The binder covers a largely helical patch of an acylphosphatase from Oligoflexus, where small and hydrophobic side chains lie beside acidic ones. It is a 113-residue nanobody (VHH), numbered sequentially rather than by an antibody scheme. Nothing here is measured: the structures are predictions, and every effect on binding is a computed judgment of the modelled interface.

Target: MGKVAKRYYFKGRVQGVGFRYHTHSIAAAFPVQGFVQNLPDGRVEMHAEGEEEVLAALVEAIQDRFTGYIHSYEVQDVTALQLKGFEIRR

Starting binder: QVQLQESGGGLVQAGGSLRLSCAASGNTLGGHANGWYRQAPGKEREFVAAIAKNAPPVYADSVKGRFTISRDNAKNTVYLQMNSLKPEDTAVYYCASISNGYWGQGTQVTVSS

Here is the predicted structure of the unmutated complex.
């Protein structure tokens, strides 16, 4: 299958700007599973599971949508949660 | 405002080929993620292929090795070359500007056995 799981932490003007909503819409366009949620420190966390190339394309699409809002992001390889679909979490 | 127009669909026998085109107007496709999707009767719309600015093109497992997505930035057009077509490829095919959420109206592809 070649699936991987990654956790992204987006920094910048990423809360209160529709980030989770648009990220969910973009993610629904790719064969990925996961979630996106706001963190109390102002970051947005995204967990994504899929082929590595698909995850790279997903992140590029999100960065394109939010040009000027994302200042940086961190990425970690994580253990897959085998989630169904892609959801917005609190 | 972006408008997307698919073309190139039609009836083809199994084993045949078709090339779909998605012409954009109002905005450039270059530098944005673009994709092809399909929807068979009674089924949900499913991912077929996507092309991004820098990342390599990506494909659904069901079409890998048979379909190729490409982009001609000078013509502001995205293509889907479909080879070795099967009856299960029968669907309405939609193109999309993924980052911006724009969708075309679709073009019918019918593969007869």
């Amino acid at each position: 299958m070649g699936k991987v799981a990654k956790r992204y932490y987006f920094k910048g003007r990423v809360q209160g700007v529709g980030f989770r909503y648009h990220t969910h819409s973009i993610a629904a366009a790719f064969p990925v599973q996961g979630f996106v949620q706001n963190l109390p420190d102002g970051r947005v966390e995204m967990h994504a599971e899929g082929e590595e190339e698909v995850l790279a394309a997903l992140v590029e699409a999100i960065q394109d949508r939010f040009t000027g809002y994302i200042h940086s992001y961190e990425v970690q390889d994580v253990t897959a949660l085998q989630l169904k679909g892609f959801e917005i979490r609190r | 405002q972006v408008q997307l127009q698919e073309s190139g669909g039609g009836l083809v026998q199994a084993g045949g080929s078709l090339r779909l085109s998605c012409a954009a107007s109002g905005n450039t496709l270059g530098g944005h993620a673009n994709g092809w999707y399909r929807q068979a009767p009674g089924k949900e719309r499913e991912f077929v292929a996507a092309i991004a600015k820098n990342a390599p093109p990506v494909y659904a497992d069901s079409v890998k090795g048979r379909f190729t997505i490409s982009r001609d930035n000078a013509k502001n057009t995205v293509y889907l070359q479909m080879n070795s077509l099967k009856p299960e490829d029968t669907a309405v095919y939609y193109c999309a500007s993924i980052s911006n959420g724009y969708w075309g109206q679709g073009t019918q592809v019918t593969v007869s056995s």

At the start, the binder's CDR2 lies along target E53, V54, A56 and E60. CDR1 meets target D64, and CDR3 meets target F30, A61 and D64. Binder framework residues Y37 and F47 rest on target A29 and P31, while binder K64 pairs with target E51, which also lies near the like-charged binder D61. All edits are to the binder, and each candidate is built from, and compared with, the current lead.

## Candidate 1

A55T/S99T changes a CDR2 alanine that packs on target A56 and hydrogen-bonds to E60 through its backbone, and a CDR3 serine bonded to target D64 and the A61 backbone. The candidate ranks better and becomes the current lead. T55 adds a side-chain hydrogen bond to target E60. T99 trades the A61 bond for packing on target R65, and binder I98 reaches target I26. Threonine's pairing of hydroxyl and methyl may suit both sites.

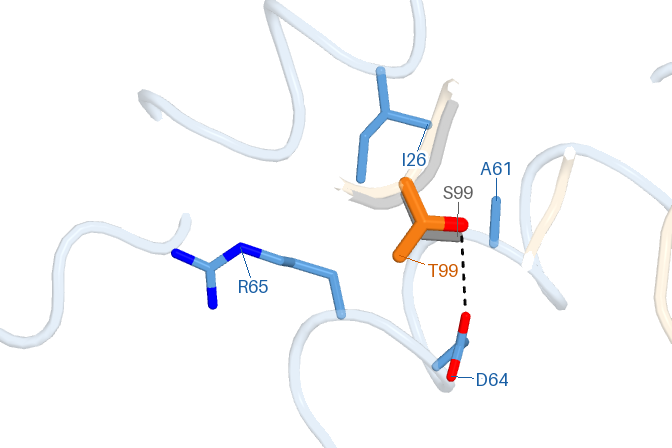
S99T with target I26, A61, D64 and R65; close-ups show old side chains in gray, new ones in orange and target residues in blue. These views use one predicted model apiece and draw its polar contacts as dashes; only those that persist from model to model count as bonds in the text.

## Candidate 2

T55F/V58W/I98V/T99K replaces both new threonines, along with V58, which packs on target E53 and V54, and I98, which packs on target I26, A29 and F30. It ranks far worse. No reliable binding pose emerges, possibly because the aromatic rings crowd CDR2.

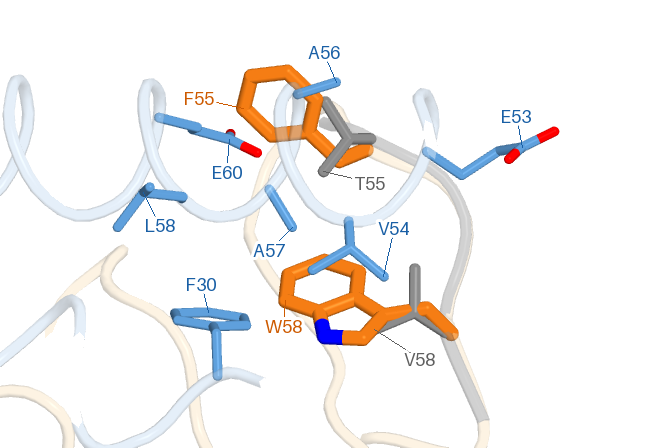
T55F/V58W overlaid on the lead's pose, with target F30, E53, V54, A56, A57, L58 and E60.

## Candidate 3

In T28I/H32N/N54H/T99S, T28 has no steady contact, H32 and T99 hydrogen-bond to target D64, and N54 bonds to target E60. The set is computed to be unfavorable. H54 keeps the E60 bonds, but N32 only grazes D64 and S99 bonds to the target A61 backbone instead. A looser hold on D64 is a plausible cause.

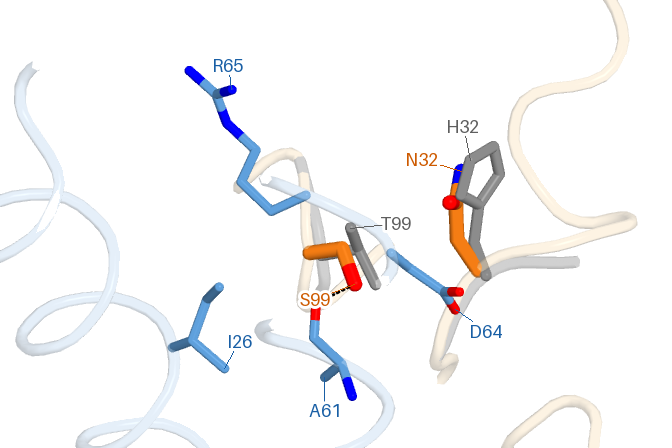
T99S/H32N beside target I26, A61, D64 and R65.

## Candidate 4

G31N/A33Y/T55K/I98M enlarges G31 and A33, both at the fringe of target D64, and replaces T55 at target E60 and I98 at target F30. The result ranks far worse, with no dependable placement of the binder. Tyrosine may be too large at 33, though any of the edits could contribute.

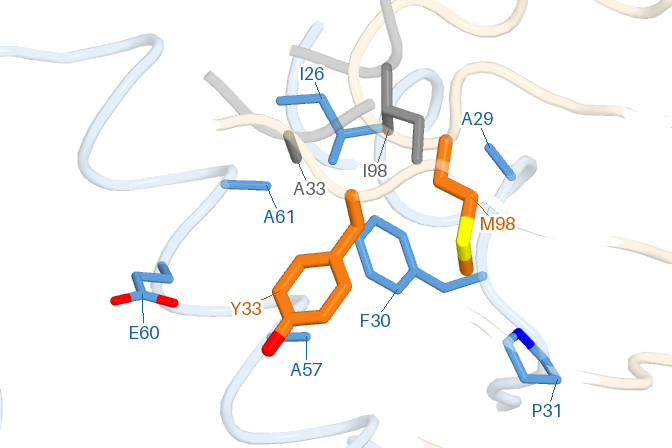
I98M/A33Y with target I26, A29, F30, P31, A57, E60 and A61.

## Candidate 5

G31V/H32N/N54Y/V58I alters the CDR1 residues at target D64, the asparagine bonded to target E60, and the valine on target E53 and V54. This candidate ranks worse. I58 gains target F30, but Y54 lacks the side-chain bond to E60, and neither N32 nor T99 bonds to D64. The added packing apparently does not offset these polar losses.

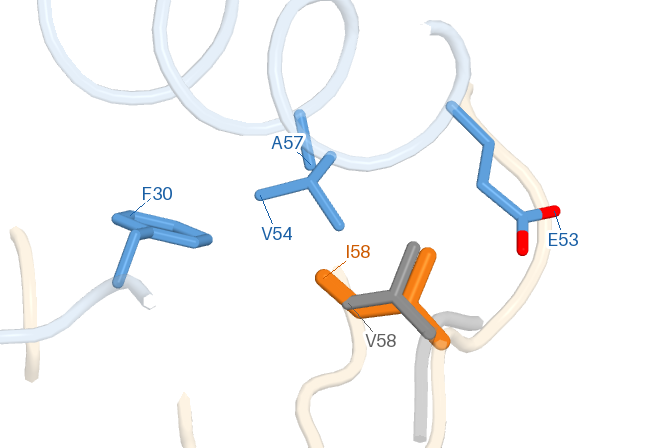
V58I beside target F30, E53, V54 and A57.

## Candidate 6

H32Y/A33V/K53S/N54R replaces the histidine bonded to target D64, the alanine skimming target A61 and D64, and two CDR2 residues bonded to target E60. The combination ranks better and is carried forward as the current lead. R54 forms salt bridges with target E60 and D64 and a hydrogen bond to Q63, while V33 packs on target E60 and A61. Charge pairing and closer packing probably outweigh the lost D64 hydrogen bonds at 32 and 99 and the lost contact of binder I98 with target I26.

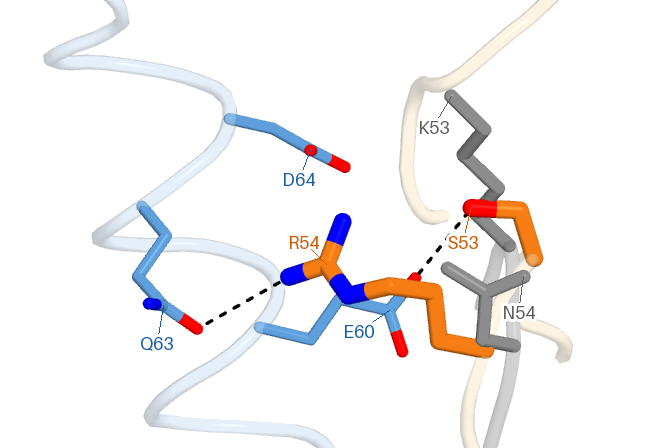
N54R/K53S with target E60, Q63 and D64.

## Candidate 7

V33G/A50E/S53T/T99V edits V33 and S53 at target E60, A50 at the edge of target F30, and T99 on target D64 and R65. It is computed to be strongly unfavorable, and the pose is uncertain. Glycine removes a packing side chain and glutamate puts charge near a hydrophobic ring, either of which could be costly.

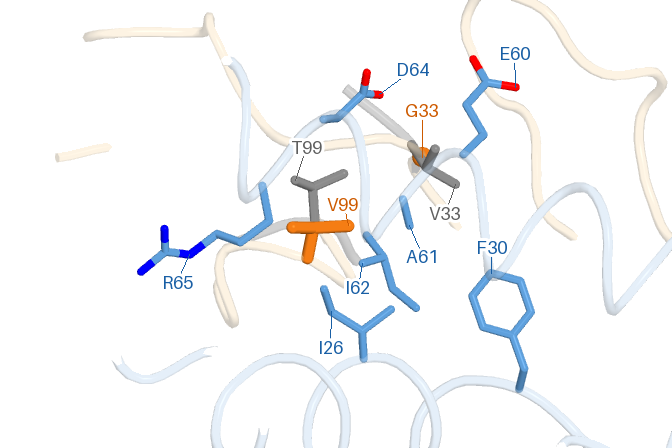
T99V/V33G overlaid on the lead's pose, with target I26, F30, E60, A61, I62, D64 and R65.

## Candidate 8

R54S/I98M replaces the arginine bridging target E60 and D64 and the isoleucine on target A29 and F30. The pair ranks far worse. M98 keeps the same partners, whereas S54 retains only hydrogen bonds to E60. The shorter reach at 54 is the visible loss, although methionine may also fit less well.

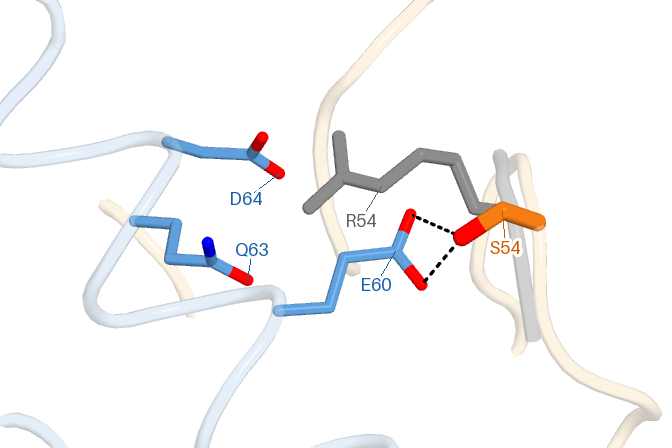
R54S beside target E60, Q63 and D64.

## Candidate 9

R54N/T55L changes neighboring CDR2 residues that both engage target E60 through backbone and side chain. The effect is computed to be strongly unfavorable. N54 still bonds to E60 but forms no salt bridges, and L55 keeps only its packing on target A56. Weakening both attachments to E60 likely explains the drop.

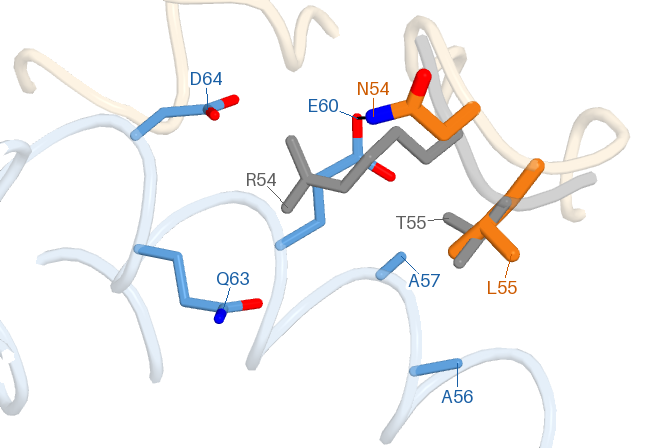
R54N/T55L with target A56, A57, E60, Q63 and D64.

## Candidate 10

Y32M/R54Y replaces a tyrosine that only brushes target D64 and the arginine paired with target E60 and D64. The ranking is essentially unchanged, and the current lead stays. Y54 packs on E60 without salt bridges, but M32 packs on D64 and bonds to it through the backbone, and binder T99 regains its D64 bond. These gains may compensate, suggesting that arginine is not the only workable choice.

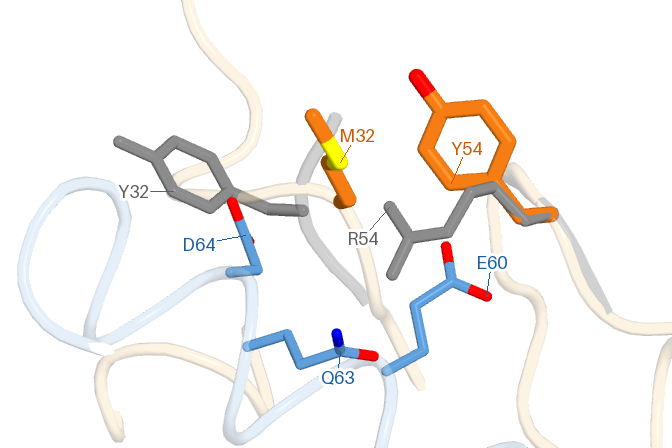
R54Y/Y32M beside target E60, Q63 and D64.

## Candidate 11

Y32W/V33I/V58T/T99A changes Y32 near target D64, V33 on target E60 and A61, V58 on target E53 and V54, and T99 on target D64 and R65. It ranks far worse. I33 adds target A57 and T58 keeps its partners, but W32 remains peripheral and A99 makes only glancing contact. Lost packing at 99 may contribute, as may a hydroxyl against target V54.

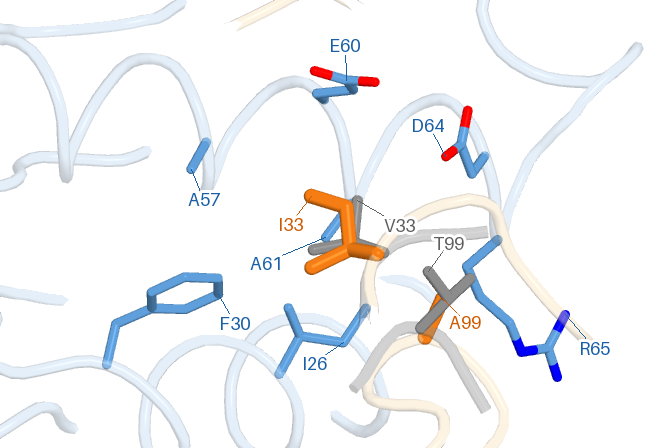
V33I/T99A with target I26, F30, A57, E60, A61, D64 and R65.

## Candidate 12

Y32H/S53K/R54S/T99S edits Y32 and T99 around target D64, S53 at target E60, and R54, which spans both. The candidate is computed to be unfavorable. H32 and S99 hydrogen-bond to D64, but the salt bridges disappear, 99 leaves target R65, and binder I98 leaves target A29. Hydrogen bonds to D64 do not appear to cover those losses.

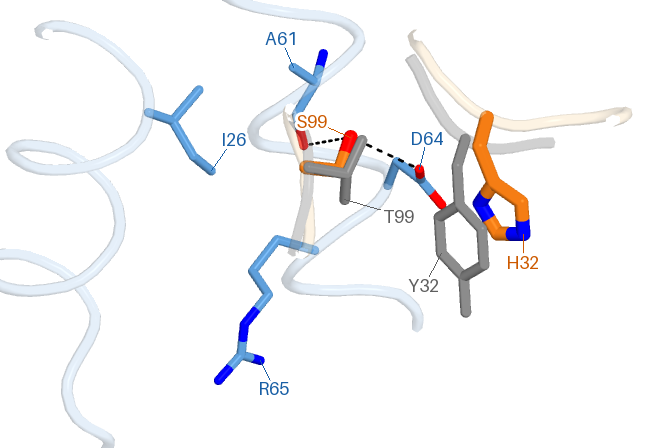
T99S/Y32H beside target I26, A61, D64 and R65.

## Candidate 13

T28V/N34A/P57N/N100F changes three residues with no steady target contact and N100 in CDR3, which just reaches target R65. This set ranks better and becomes the current lead. F100 packs on R65, as aromatic rings often do with arginine, while binder R54 loses its bond to target Q63. The other edited residues stay off the target but could affect loop shape, so F100 is only a likely contributor.

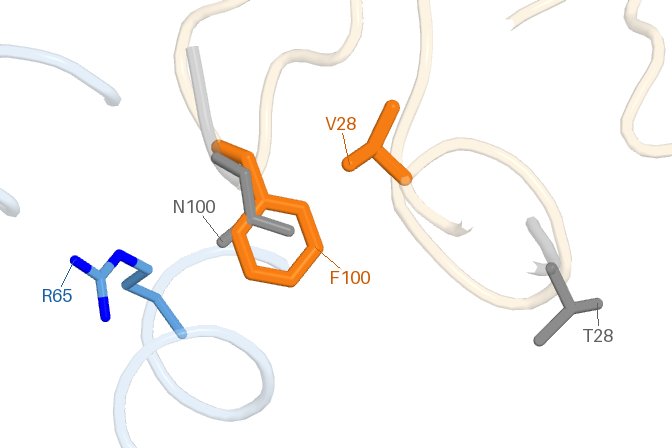
N100F/T28V with target R65.

## Candidate 14

Y32R/V33Y replaces Y32, which now packs on target D64, and V33, which packs on target E60 and A61. The pair ranks far worse and yields no trustworthy pose. Tyrosine at 33 also occurs in candidate 4, suggesting limited room against the helix.

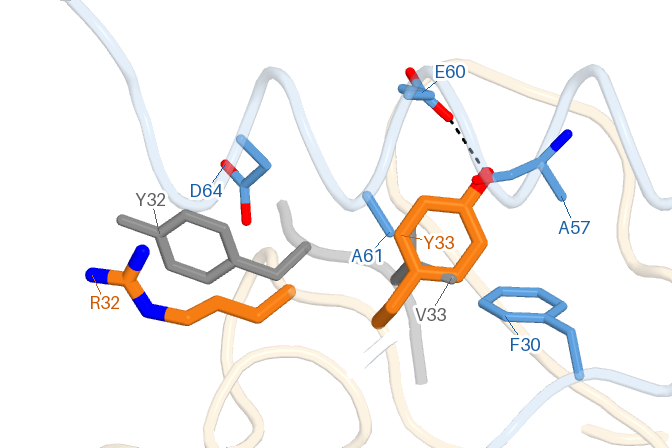
V33Y/Y32R beside target F30, A57, E60, A61 and D64.

## Candidate 15

R54K/T55F/V58Y/T99M changes both side chains bonded to target E60, the valine on target E53 and V54, and the threonine on target D64 and R65. It is computed to be strongly unfavorable, and the binder has no well-defined position. As in candidate 2, rings at 55 and 58 may obstruct CDR2.

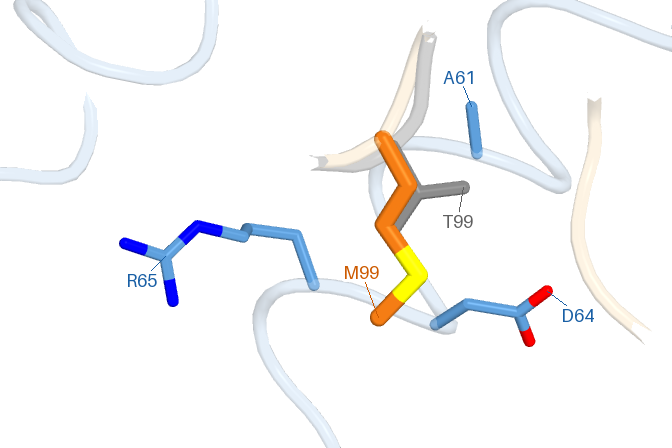
T99M with target A61, D64 and R65.

## Candidate 16

Y32N/R54K replaces the tyrosine on target D64 and the arginine bridging target E60 and D64. This pair ranks worse. N32 makes little contact, and K54 packs on E60 without forming salt bridges. Positive charge alone seems insufficient, perhaps because lysine lacks arginine's broad guanidinium group.

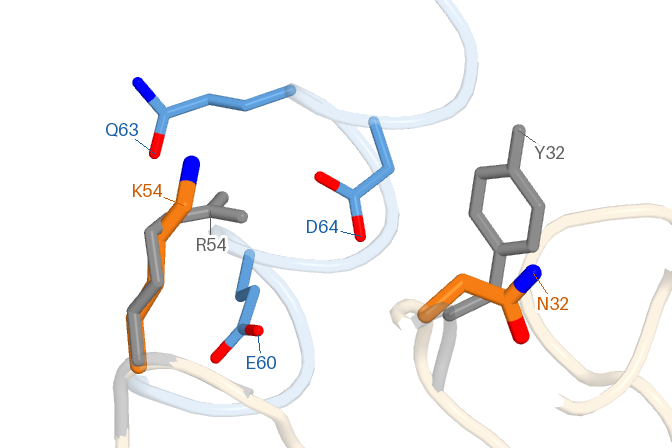
R54K/Y32N beside target E60, Q63 and D64.

## Candidate 17

Y59A/T99L changes a CDR2 tyrosine with no steady target contact and the threonine on target D64 and R65. The outcome is computed to be unfavorable. L99 adds target A61 and binder V33 gains target F30, but binder F100 loses R65. Leucine may displace its neighbor, or removing Y59 may unsettle CDR2.

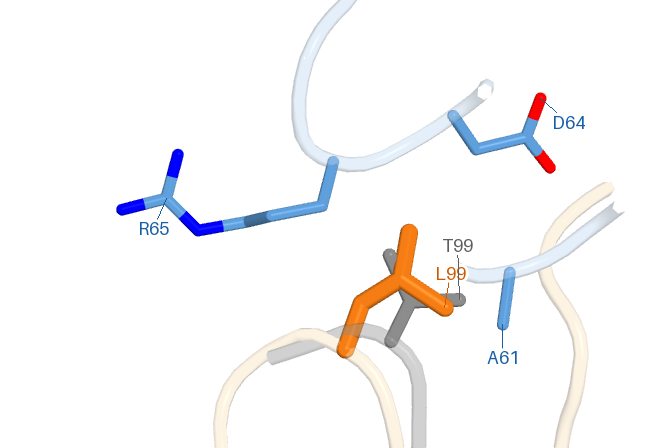
T99L with target A61, D64 and R65.

## Candidate 18

G31E/Y32P/T55N/I98R edits G31 and Y32 by target D64, T55 on target A56 and E60, and I98 on target A29 and F30. It ranks far worse, and no pose is credible. Possible causes include glutamate near an aspartate, proline distorting CDR1, and arginine on a hydrophobic patch.

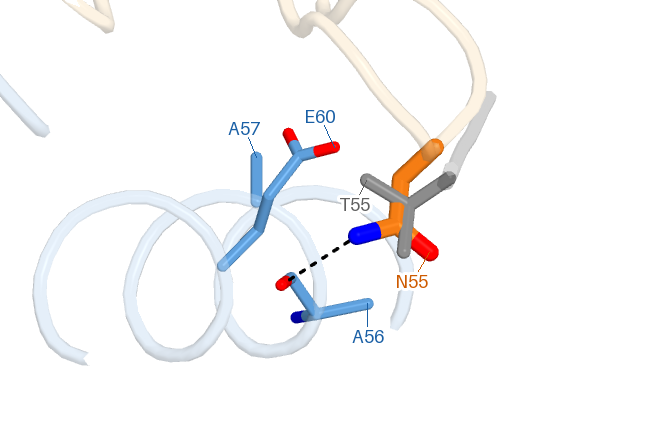
T55N beside target A56, A57 and E60.

## Candidate 19

S53L/T55N/I98S/T99A replaces S53 and T55, both bonded to target E60, and the CDR3 residues covering target A29, F30, D64 and R65. The set is computed to be strongly unfavorable, leaving the binding geometry unresolved. Shrinking both CDR3 side chains probably removes useful packing, though the CDR2 edits may share the cost.

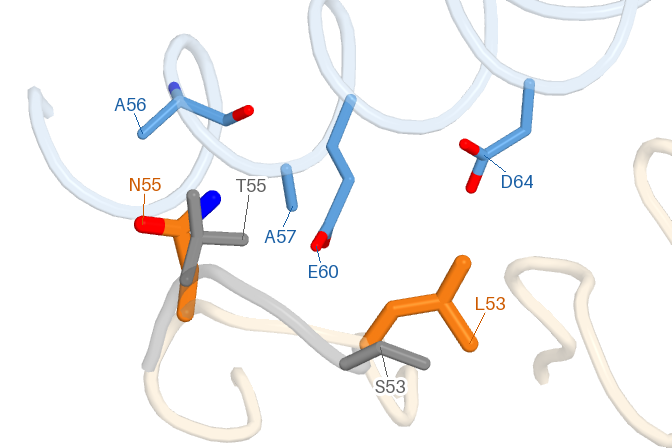
T55N/S53L with target A56, A57, E60 and D64.

## Overall result

Candidate 13 is the best design, ranking far better than the start with a confidently predicted interface. It carries A55T/S99T, H32Y/A33V/K53S/N54R and T28V/N34A/P57N/N100F.

Final binder: QVQLQESGGGLVQAGGSLRLSCAASGNVLGGYVAGWYRQAPGKEREFVAAIASRTPNVYADSVKGRFTISRDNAKNTVYLQMNSLKPEDTAVYYCASITFGYWGQGTQVTVSS

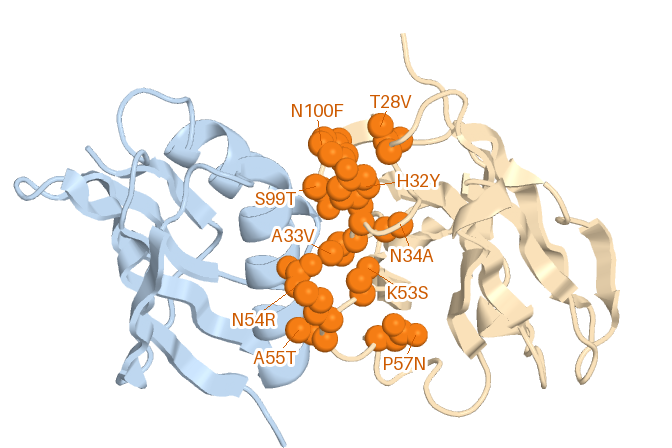
The final complex, with the target in pale blue, the binder in pale orange and side chains that differ from the start as orange spheres.

## What the target favors

Because edits always come in groups, preferences at single positions are inferences. The predictions favor a binder centered on target E60, held by the backbone of binder residues 53 to 55 and by the T55 hydroxyl. Arginine at 54 suits the acidic E60/D64 pair, although tyrosine ranks similarly when combined with M32.

Around this polar center, the predictions favor compact, branched side chains on the binder: V33 against target E60 and A61, V58 against E53 and V54, I98 against A29 and F30, and T99 against D64 and R65. Binder Y32 on target D64 and F100 on target R65 complete the edge. Framework Y37 and F47 cover target A29 and P31, but alternatives there are untested.

The predictions disfavor designs with aromatic bulk at binder positions 33, 55 or 58, asparagine at 32, or serine or lysine in place of R54. Every candidate that replaces T55 or I98 ranks far worse, so both are best retained.